A binder for this TonB family domain-containing protein from Bacteroidales has to satisfy a chemically mixed surface. A methionine-rich helix lies near strands that carry both hydrophobic side chains and arginines, with charged loops at the edges. The problem is to cover the nonpolar parts without leaving charges or backbone polar groups buried and unpaired.

The target sequence is: MKTLLTMLLMTLCFTTAEAETQGKGKVYDIVDVMPSFPGGMQEMMNFLLTNVQYPKKAEKKGIEGRCIVRFIVEKNGSISNVKVVRSVHPLLDAEAVRVVNSMPKWTPGKRDGKPVRVKFNIPVQFKLK

The starting binder is a nanobody: QVQLQESGGGLVQAGGSLRLSCAVSGSTSGIWFLDWYRQAPGKQRELVASLNVLGIPDYADSVKGRFTITRDNAKNTVYLQMNSLKPEDTAVYYCHALEMDWRSGGPFADYWGQGTQVTVSS

The predicted pose of the binder on its target:
């Protein structure tokens, strides 16, 4: 899959494309160059391991699990539309959203050399020692 | 699709050892975790050992130091070496894979083997 949505949807000729900030344009599932966390997958996993704040109530009750969080990597690398797509428990889900929102900017995905919006899923694991 | 087949379970005396195998076939490029879970009667399935996409292992506290997860990439097989077995290790052990195929931007998928029984007698 290559070459799709080029326009940032900002063409005033179509008027609807200029609303990129309102609708933010198309979100791709797969692109030539996928977005990446700074330093790659290893650094992303290290970030999650060190930055998850285990909710106290969940820790006391021994609640563990592996959330899956979906978000959009924007054209500028920022993270948006963070939501849990595999729930474990409300307390863990809330922390999974928080920690993902705390990530640094990613390198954006690119299609035909141009940054585009791309969906991404990651697991957020909660494991007690 | 990913397919998982466990083998190596059985009956063993307390203090003994077993090695479980999980043959992994199909498309493996999107696998983020390869895991061993176990489920004792009346209990919830619990994570025992995990290998992440970087090959880094992690273990439940109850098995740390006694169990070792490894992968033979040439054979596409994941192993669980279980030493110093205790009666409380008795369970059905499941191989599990979490696939997240970022190439499609699509769903994640869990794949499970059928399980292999491990029984540790005192």

Numbering runs sequentially along each chain rather than by an antibody scheme. All structures and effects on binding here are computed estimates, and none has been tested experimentally.

In the starting model, the binder's CDR1 and CDR2 face the target helix around Met45 and the strand residues Arg66 and Pro123, with CDR2 also reaching target Lys127. CDR3 runs across target Ile68 and Asn121 toward the loop holding Asp29 and Ile30. Each candidate is made from, and compared with, the best design so far, which I call the reference.

If M100N/W102F/G106A is tested, it should come out ahead of the starting design, so it becomes the reference. All three mutations are in CDR3. Met100 lay against target Ile68 and the stretch from Asn121 to Pro123, whereas Asn100 only grazes Asn121. Phe102 gives up the tryptophan's faint contacts, and Ala106 keeps the glycine's hydrogen bond to target Asn121.

The gains are elsewhere in the binder. Ser104 and Gly105 now pair backbone to backbone with target Asn121 and Lys119, and Phe33 reaches target Gln125. Binder Phe108 leaves target Val85 and Arg86 for the patch that Met100 vacated, while binder Asp58 loses its salt bridge to target Lys127. The loop seems to settle better along the strand, though no single mutation can be credited.

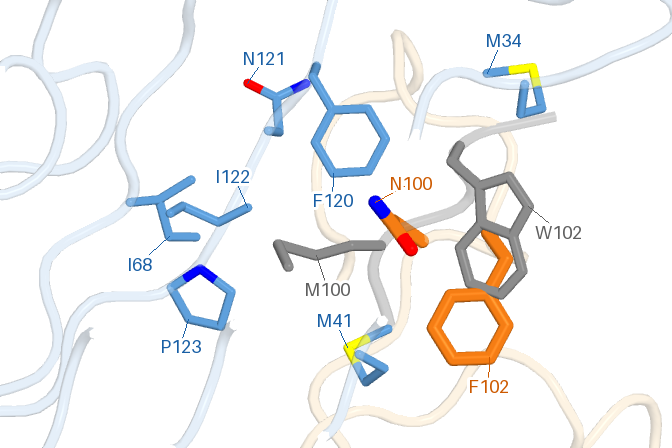
M100N and W102F near target Ile68, Phe120, Asn121 and Pro123, with old side chains in gray, new ones in orange and target residues in blue. Each close-up shows one of several predicted models, with close polar atoms joined by dashes; some don't hold up in repeat predictions, and the text doesn't count them.

With F33D/G105A/D110S, predicted binding deteriorates sharply, and no reliable pose emerges. In the reference, the binder's Phe33 rests on target Arg66, Pro123 and Gln125, its Gly105 hydrogen-bonds to target Asp29, Lys119 and Asn121, and its Asp110 pairs with target Arg86. Aspartate might complement Arg66, but it cannot cover a proline as a ring does, and serine removes the charge facing Arg86. Either could contribute to the loss.

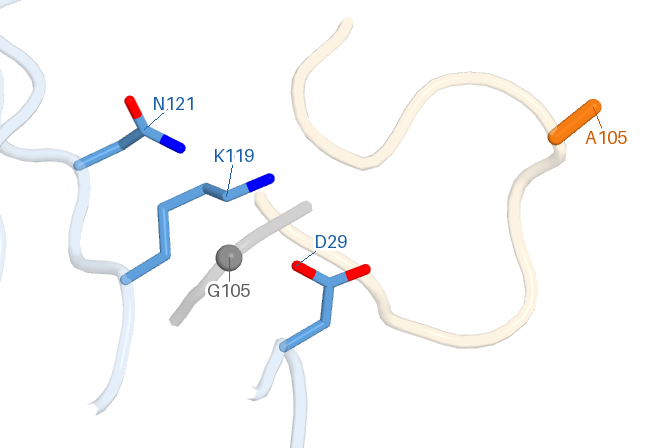
G105A overlaid on the reference pose, beside target Asp29, Lys119 and Asn121.

Swap in F33T/Y59E/S104Q and the model gives a much weaker binder, again without a trustworthy placement. Binder Tyr59 and Ser104 make their hydrogen bonds, to target Lys127 and Asn121, through backbone atoms, so new side chains could in principle preserve them. I am more suspicious of Thr33, which offers far less nonpolar surface than phenylalanine.

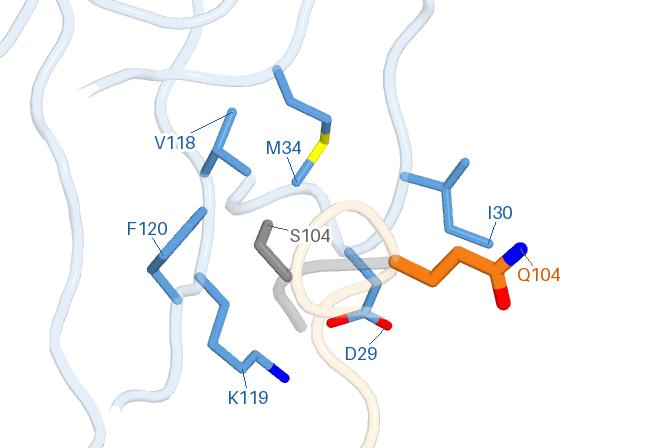
S104Q among target Asp29, Ile30, Met34, Lys119 and Phe120.

The computed outcome of W32Y/S104D/F108H is essentially no change in engagement, and the reference stays. In CDR1, Tyr32 keeps the tryptophan's contacts with target Met41, Met44 and Pro123, adds Ile122, and hydrogen-bonds to the backbone of Asn121. The pose shifts, bringing binder Phe33 and Val53 against target Met45. Meanwhile Asp104 and His108 find no lasting partners, and CDR3 loses its hydrogen bonds to target Lys119 and Asn121. Closer packing on the helix may be offsetting a looser CDR3.

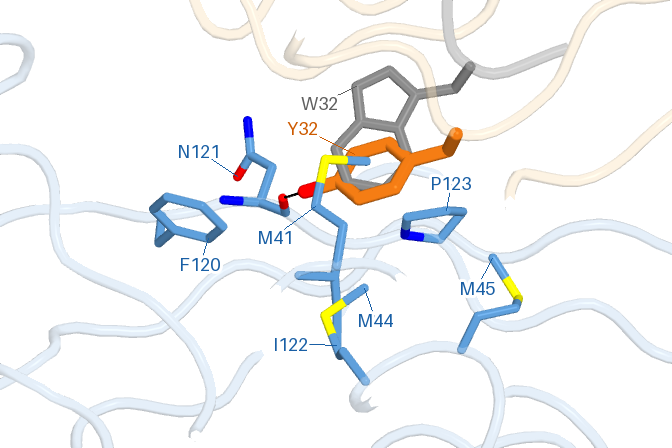
W32Y beside target Met41, Met44, Asn121, Ile122 and Pro123.

With F33V/D35N/N100Y, the binder likely ranks far below the reference, and its position on the target is uncertain. Valine removes the ring at 33, while Asn35 keeps the shape of aspartate but lacks the charge for the salt bridge to target Arg66. Tyr100 adds bulk where the asparagine only brushed target Asn121. My reading is that stripping both partners from Arg66 is costly.

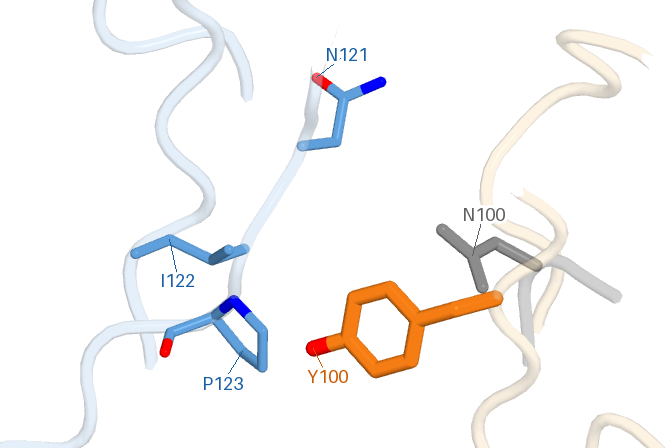
N100Y superimposed on the reference pose, near target Asn121, Ile122 and Pro123.

If N52F/D58L/D110Y is tested, it should fall well behind the reference; the model finds no convincing way to dock it. Binder Asn52 sits against target Met45, where phenylalanine looks chemically reasonable but may not fit. The other mutations remove carboxylates facing target Lys127 and Arg86, which presumably makes the binder a poorer match for these basic residues.

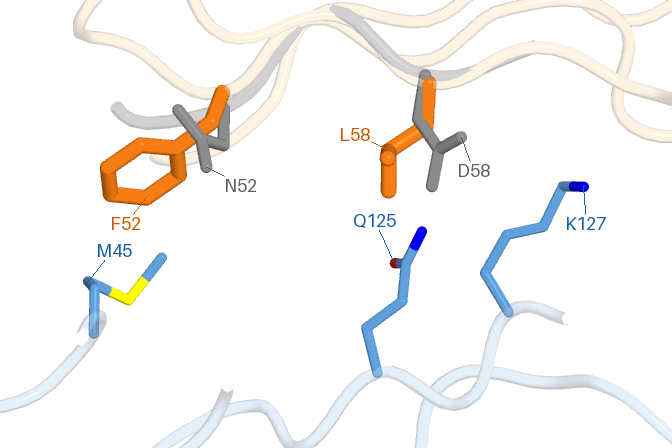
D58L and N52F placed on the reference pose, with target Met45, Gln125 and Lys127.

Predicted binding also deteriorates severely after D58G/R103Y/D110Y, with no dependable complex to inspect. The same aspartates are gone, and tyrosine replaces the CDR3 arginine that lay along target Ile30. Since glycine and leucine at 58 fare alike, the missing charge, or the shared Tyr110, is a simpler explanation than the size of residue 58.

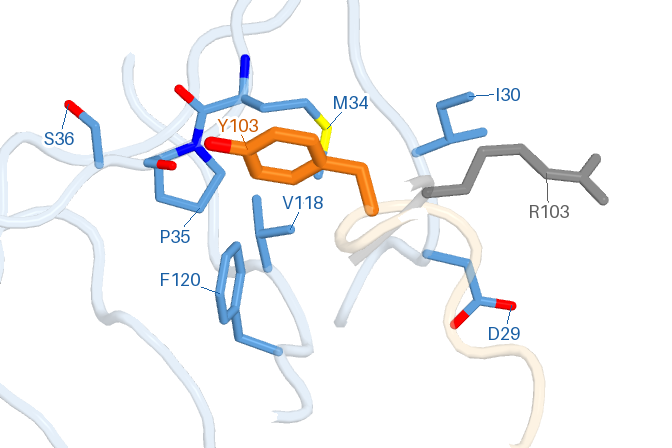
R103Y laid onto the reference pose, near target Asp29, Ile30, Met34 and Phe120.

Swap in D35Q/L54S/D58S and the binder is expected to end up far weaker, its pose unresolved. Glutamine cannot keep the salt bridge to target Arg66, and Ser58 puts a neutral group beside target Lys127. In CDR2, Leu54 covered target Gln42 and Met45, and serine is probably too small and polar to shield that part of the helix.

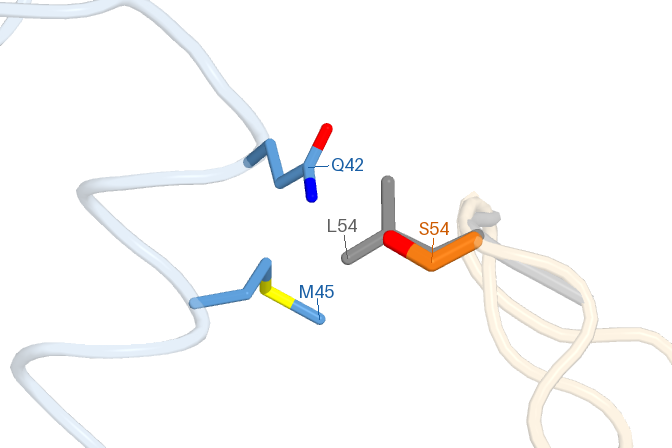
L54S overlaid on the reference pose, facing target Gln42 and Met45.

The modelled outcome of R103A/S104R/A106G is a large loss of engagement. Ala103 retains only a trace of the arginine's contact with target Ile30. Arg104 also just skims Ile30, giving up the serine's contact with target Phe120 and its backbone pairing with Asn121. Gly106 and its neighbor Gly105 lose their hydrogen bonds to the target strand. The tip of CDR3 appears to loosen, and here nothing is gained in exchange.

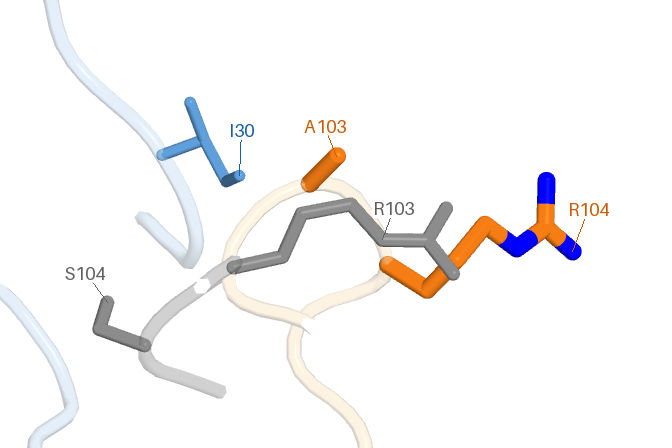
S104R and R103A near target Ile30, with the old binder laid onto the new pose.

With L54Q/D58T/G105P, the binder likely ranks a long way below the reference. Gln54 hydrogen-bonds to the backbone of target Gln42 and reaches Asn46, but lets go of Met45. Thr58 makes only glancing contact with target Gln125 and Lys127, and binder Tyr59 loses its bond to that lysine. Pro105 has no amide hydrogen to donate and restricts the backbone, which may explain why residues 104 to 106 all lose their hydrogen bonds to the target.

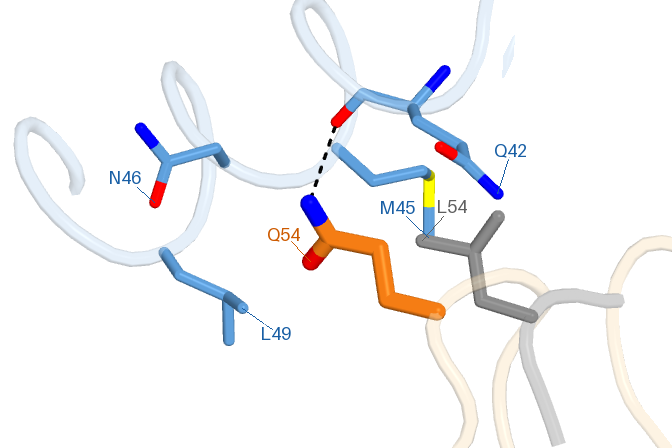
L54Q against target Gln42, Met45, Asn46 and Leu49.

If F33Y/V53G/S104V is tested, it should come out behind the reference, by a clear but not drastic margin. Tyr33 preserves the ring's contacts with target Arg66, Pro123 and Gln125. Val104 keeps the serine's interactions and adds target Met34. Binder Ser50 and Lys64 gain hydrogen bonds to target Gln125 and the Leu128 backbone, while binder Tyr59 loses its bond to target Lys127. Gly53, however, abandons target Met41 and scarcely reaches Met45, so lost cover on the helix is a plausible cause.

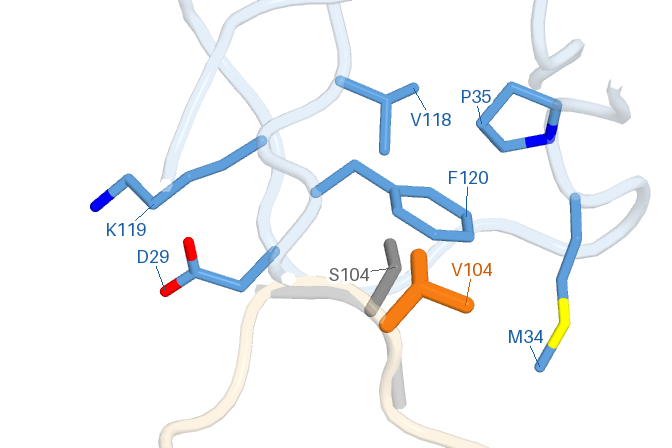
S104V among target Asp29, Met34, Pro35, Lys119 and Phe120.

After S50N/D58K/S104K, computed binding deteriorates steeply, and no pose is credible. Asn50 enlarges a binder residue at the fringe of target Arg66, and Lys104 replaces the serine lying against target Phe120. The most obvious liability is Lys58, which would bring positive charge to target Lys127, already close to the binder's Lys64.

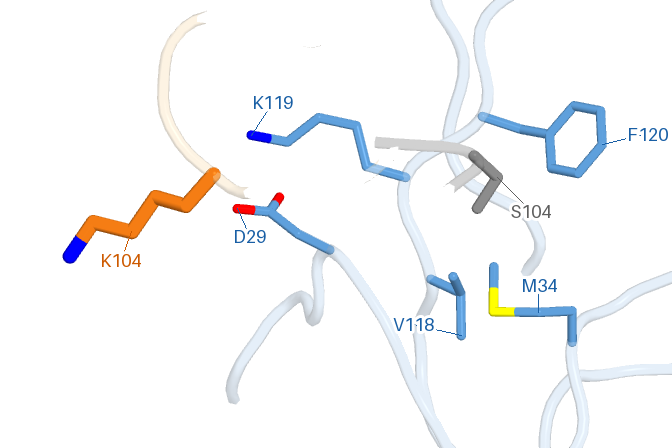
S104K superimposed on the reference pose, near target Asp29, Met34, Lys119 and Phe120.

Swap in F33L/D35E/P107L and the prediction is a considerably weaker binder. Glu35 keeps the salt bridge to target Arg66, and Leu107 meets target Asn121 more fully than proline did. But Leu33 leaves target Pro123 and Gln125, retaining only light contact with Arg66 and brushing Met45. The pose shifts, with binder Trp32 and Val53 gaining contacts on the helix while CDR3 loses hydrogen bonds to target Lys119 and Asn121. This suggests that a hydrophobic residue at 33 and an acid at 35 are not enough without the right shape and reach.

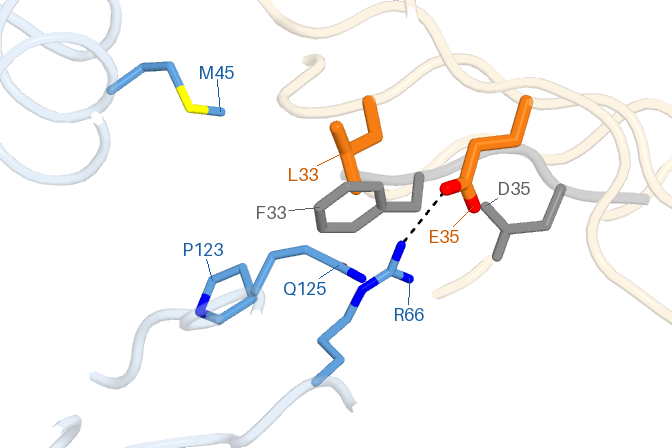
F33L and D35E beside target Met45, Arg66, Pro123 and Gln125.

The predicted outcome of S104R/F108V/A109Y is an improvement in engagement, and this candidate becomes the reference. Val108 holds target Ile68, Asn121 and Ile122, releasing only Pro123. Arg104 merely grazes target Asp29, Tyr109 has no consistent partner, and the former hydrogen bonds from residues 104 to 106 are lost. However, binder Phe33 and Val53 now lie against target Met45, and binder Leu54 extends to target Asn46.

Perhaps the smaller residue at 108 lets the binder seat more closely on the helix, but the contacts only partly explain the gain. Arg104 also appeared in R103A/S104R/A106G, so it is no guarantee of improvement.

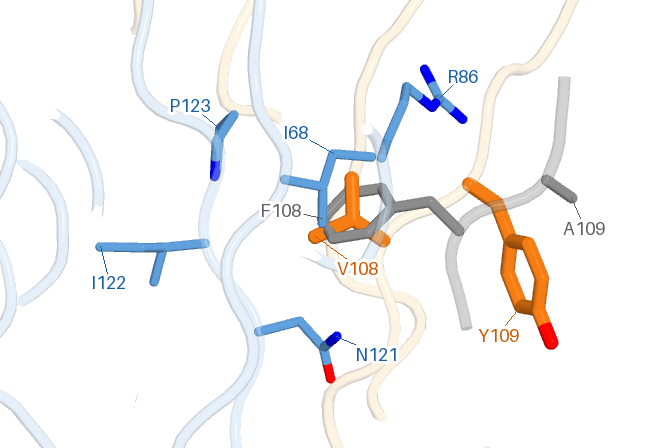
F108V and A109Y near target Ile68, Arg86, Asn121, Ile122 and Pro123.

With F33D/N52V/H96Y, the binder likely ranks far below this new reference, and it cannot be placed with any assurance. Asp33 removes a ring that now spans target Met45, Arg66, Pro123 and Gln125. Val52 alters another contact with Met45, and Tyr96 enlarges a binder residue at the edge of target Arg66. The result echoes the earlier candidate carrying Asp33, although neither isolates that mutation.

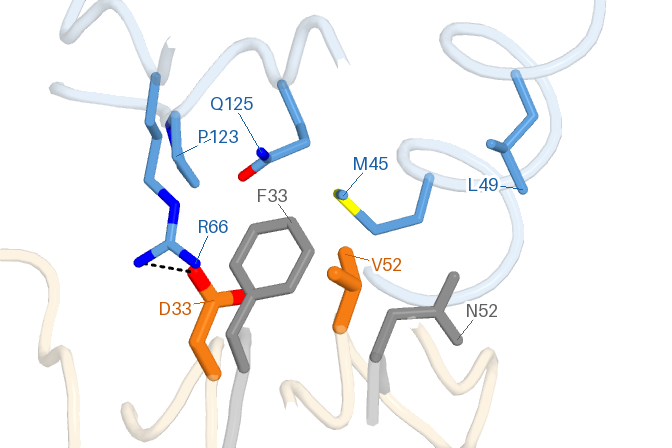
F33D and N52V overlaid on the reference pose, with target Met45, Arg66, Pro123 and Gln125.

The best design overall combines M100N/W102F/G106A with S104R/F108V/A109Y and is predicted to bind far better than the starting nanobody. Its interface is modelled with confidence. Binder Asn100 and Ala106 hydrogen-bond to the backbone of target Asn121, binder Phe102 and Ala106 rest on target Phe120, and binder Asp58 again forms a salt bridge with target Lys127.

Its sequence is: QVQLQESGGGLVQAGGSLRLSCAVSGSTSGIWFLDWYRQAPGKQRELVASLNVLGIPDYADSVKGRFTITRDNAKNTVYLQMNSLKPEDTAVYYCHALENDFRRGAPVYDYWGQGTQVTVSS

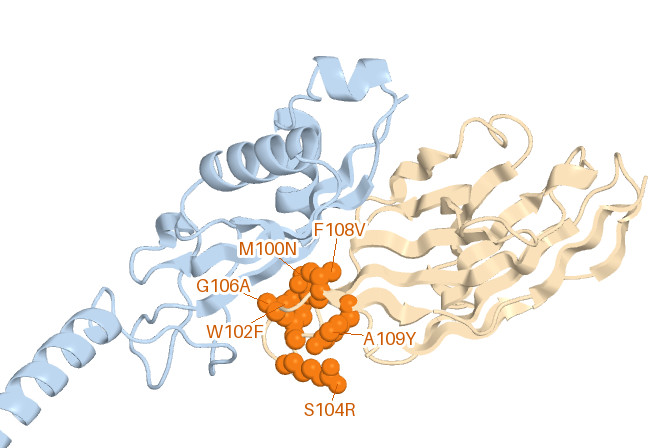
The whole final complex, with the target in pale blue, the binder in pale orange and side chains that differ from the start as orange spheres.

For this target, the predictions favor an aromatic pair at binder positions 32 and 33, bridging the target's helix methionines and Pro123. Tyrosine can reproduce much of the packing at either position, but every candidate without a ring at 33 scores far worse. They also favor nonpolar side chains at 53 and 54 over the helix, and acids at 35, 58 and 110 opposite target Arg66, Lys127 and Arg86. Because the mutations came in groups, these are recurring patterns rather than isolated effects.

CDR3 offers more freedom. The favored designs have a small polar residue at 100, a hydrophobic one at 108 over target Ile68 and Ile122, and some backbone pairing with target Asn121, though the exact hydrogen bonds can change. The models argue against small or polar replacements at 33, 53 and 54, proline at 105, and neutralizing or reversing the charges that face the target's basic residues.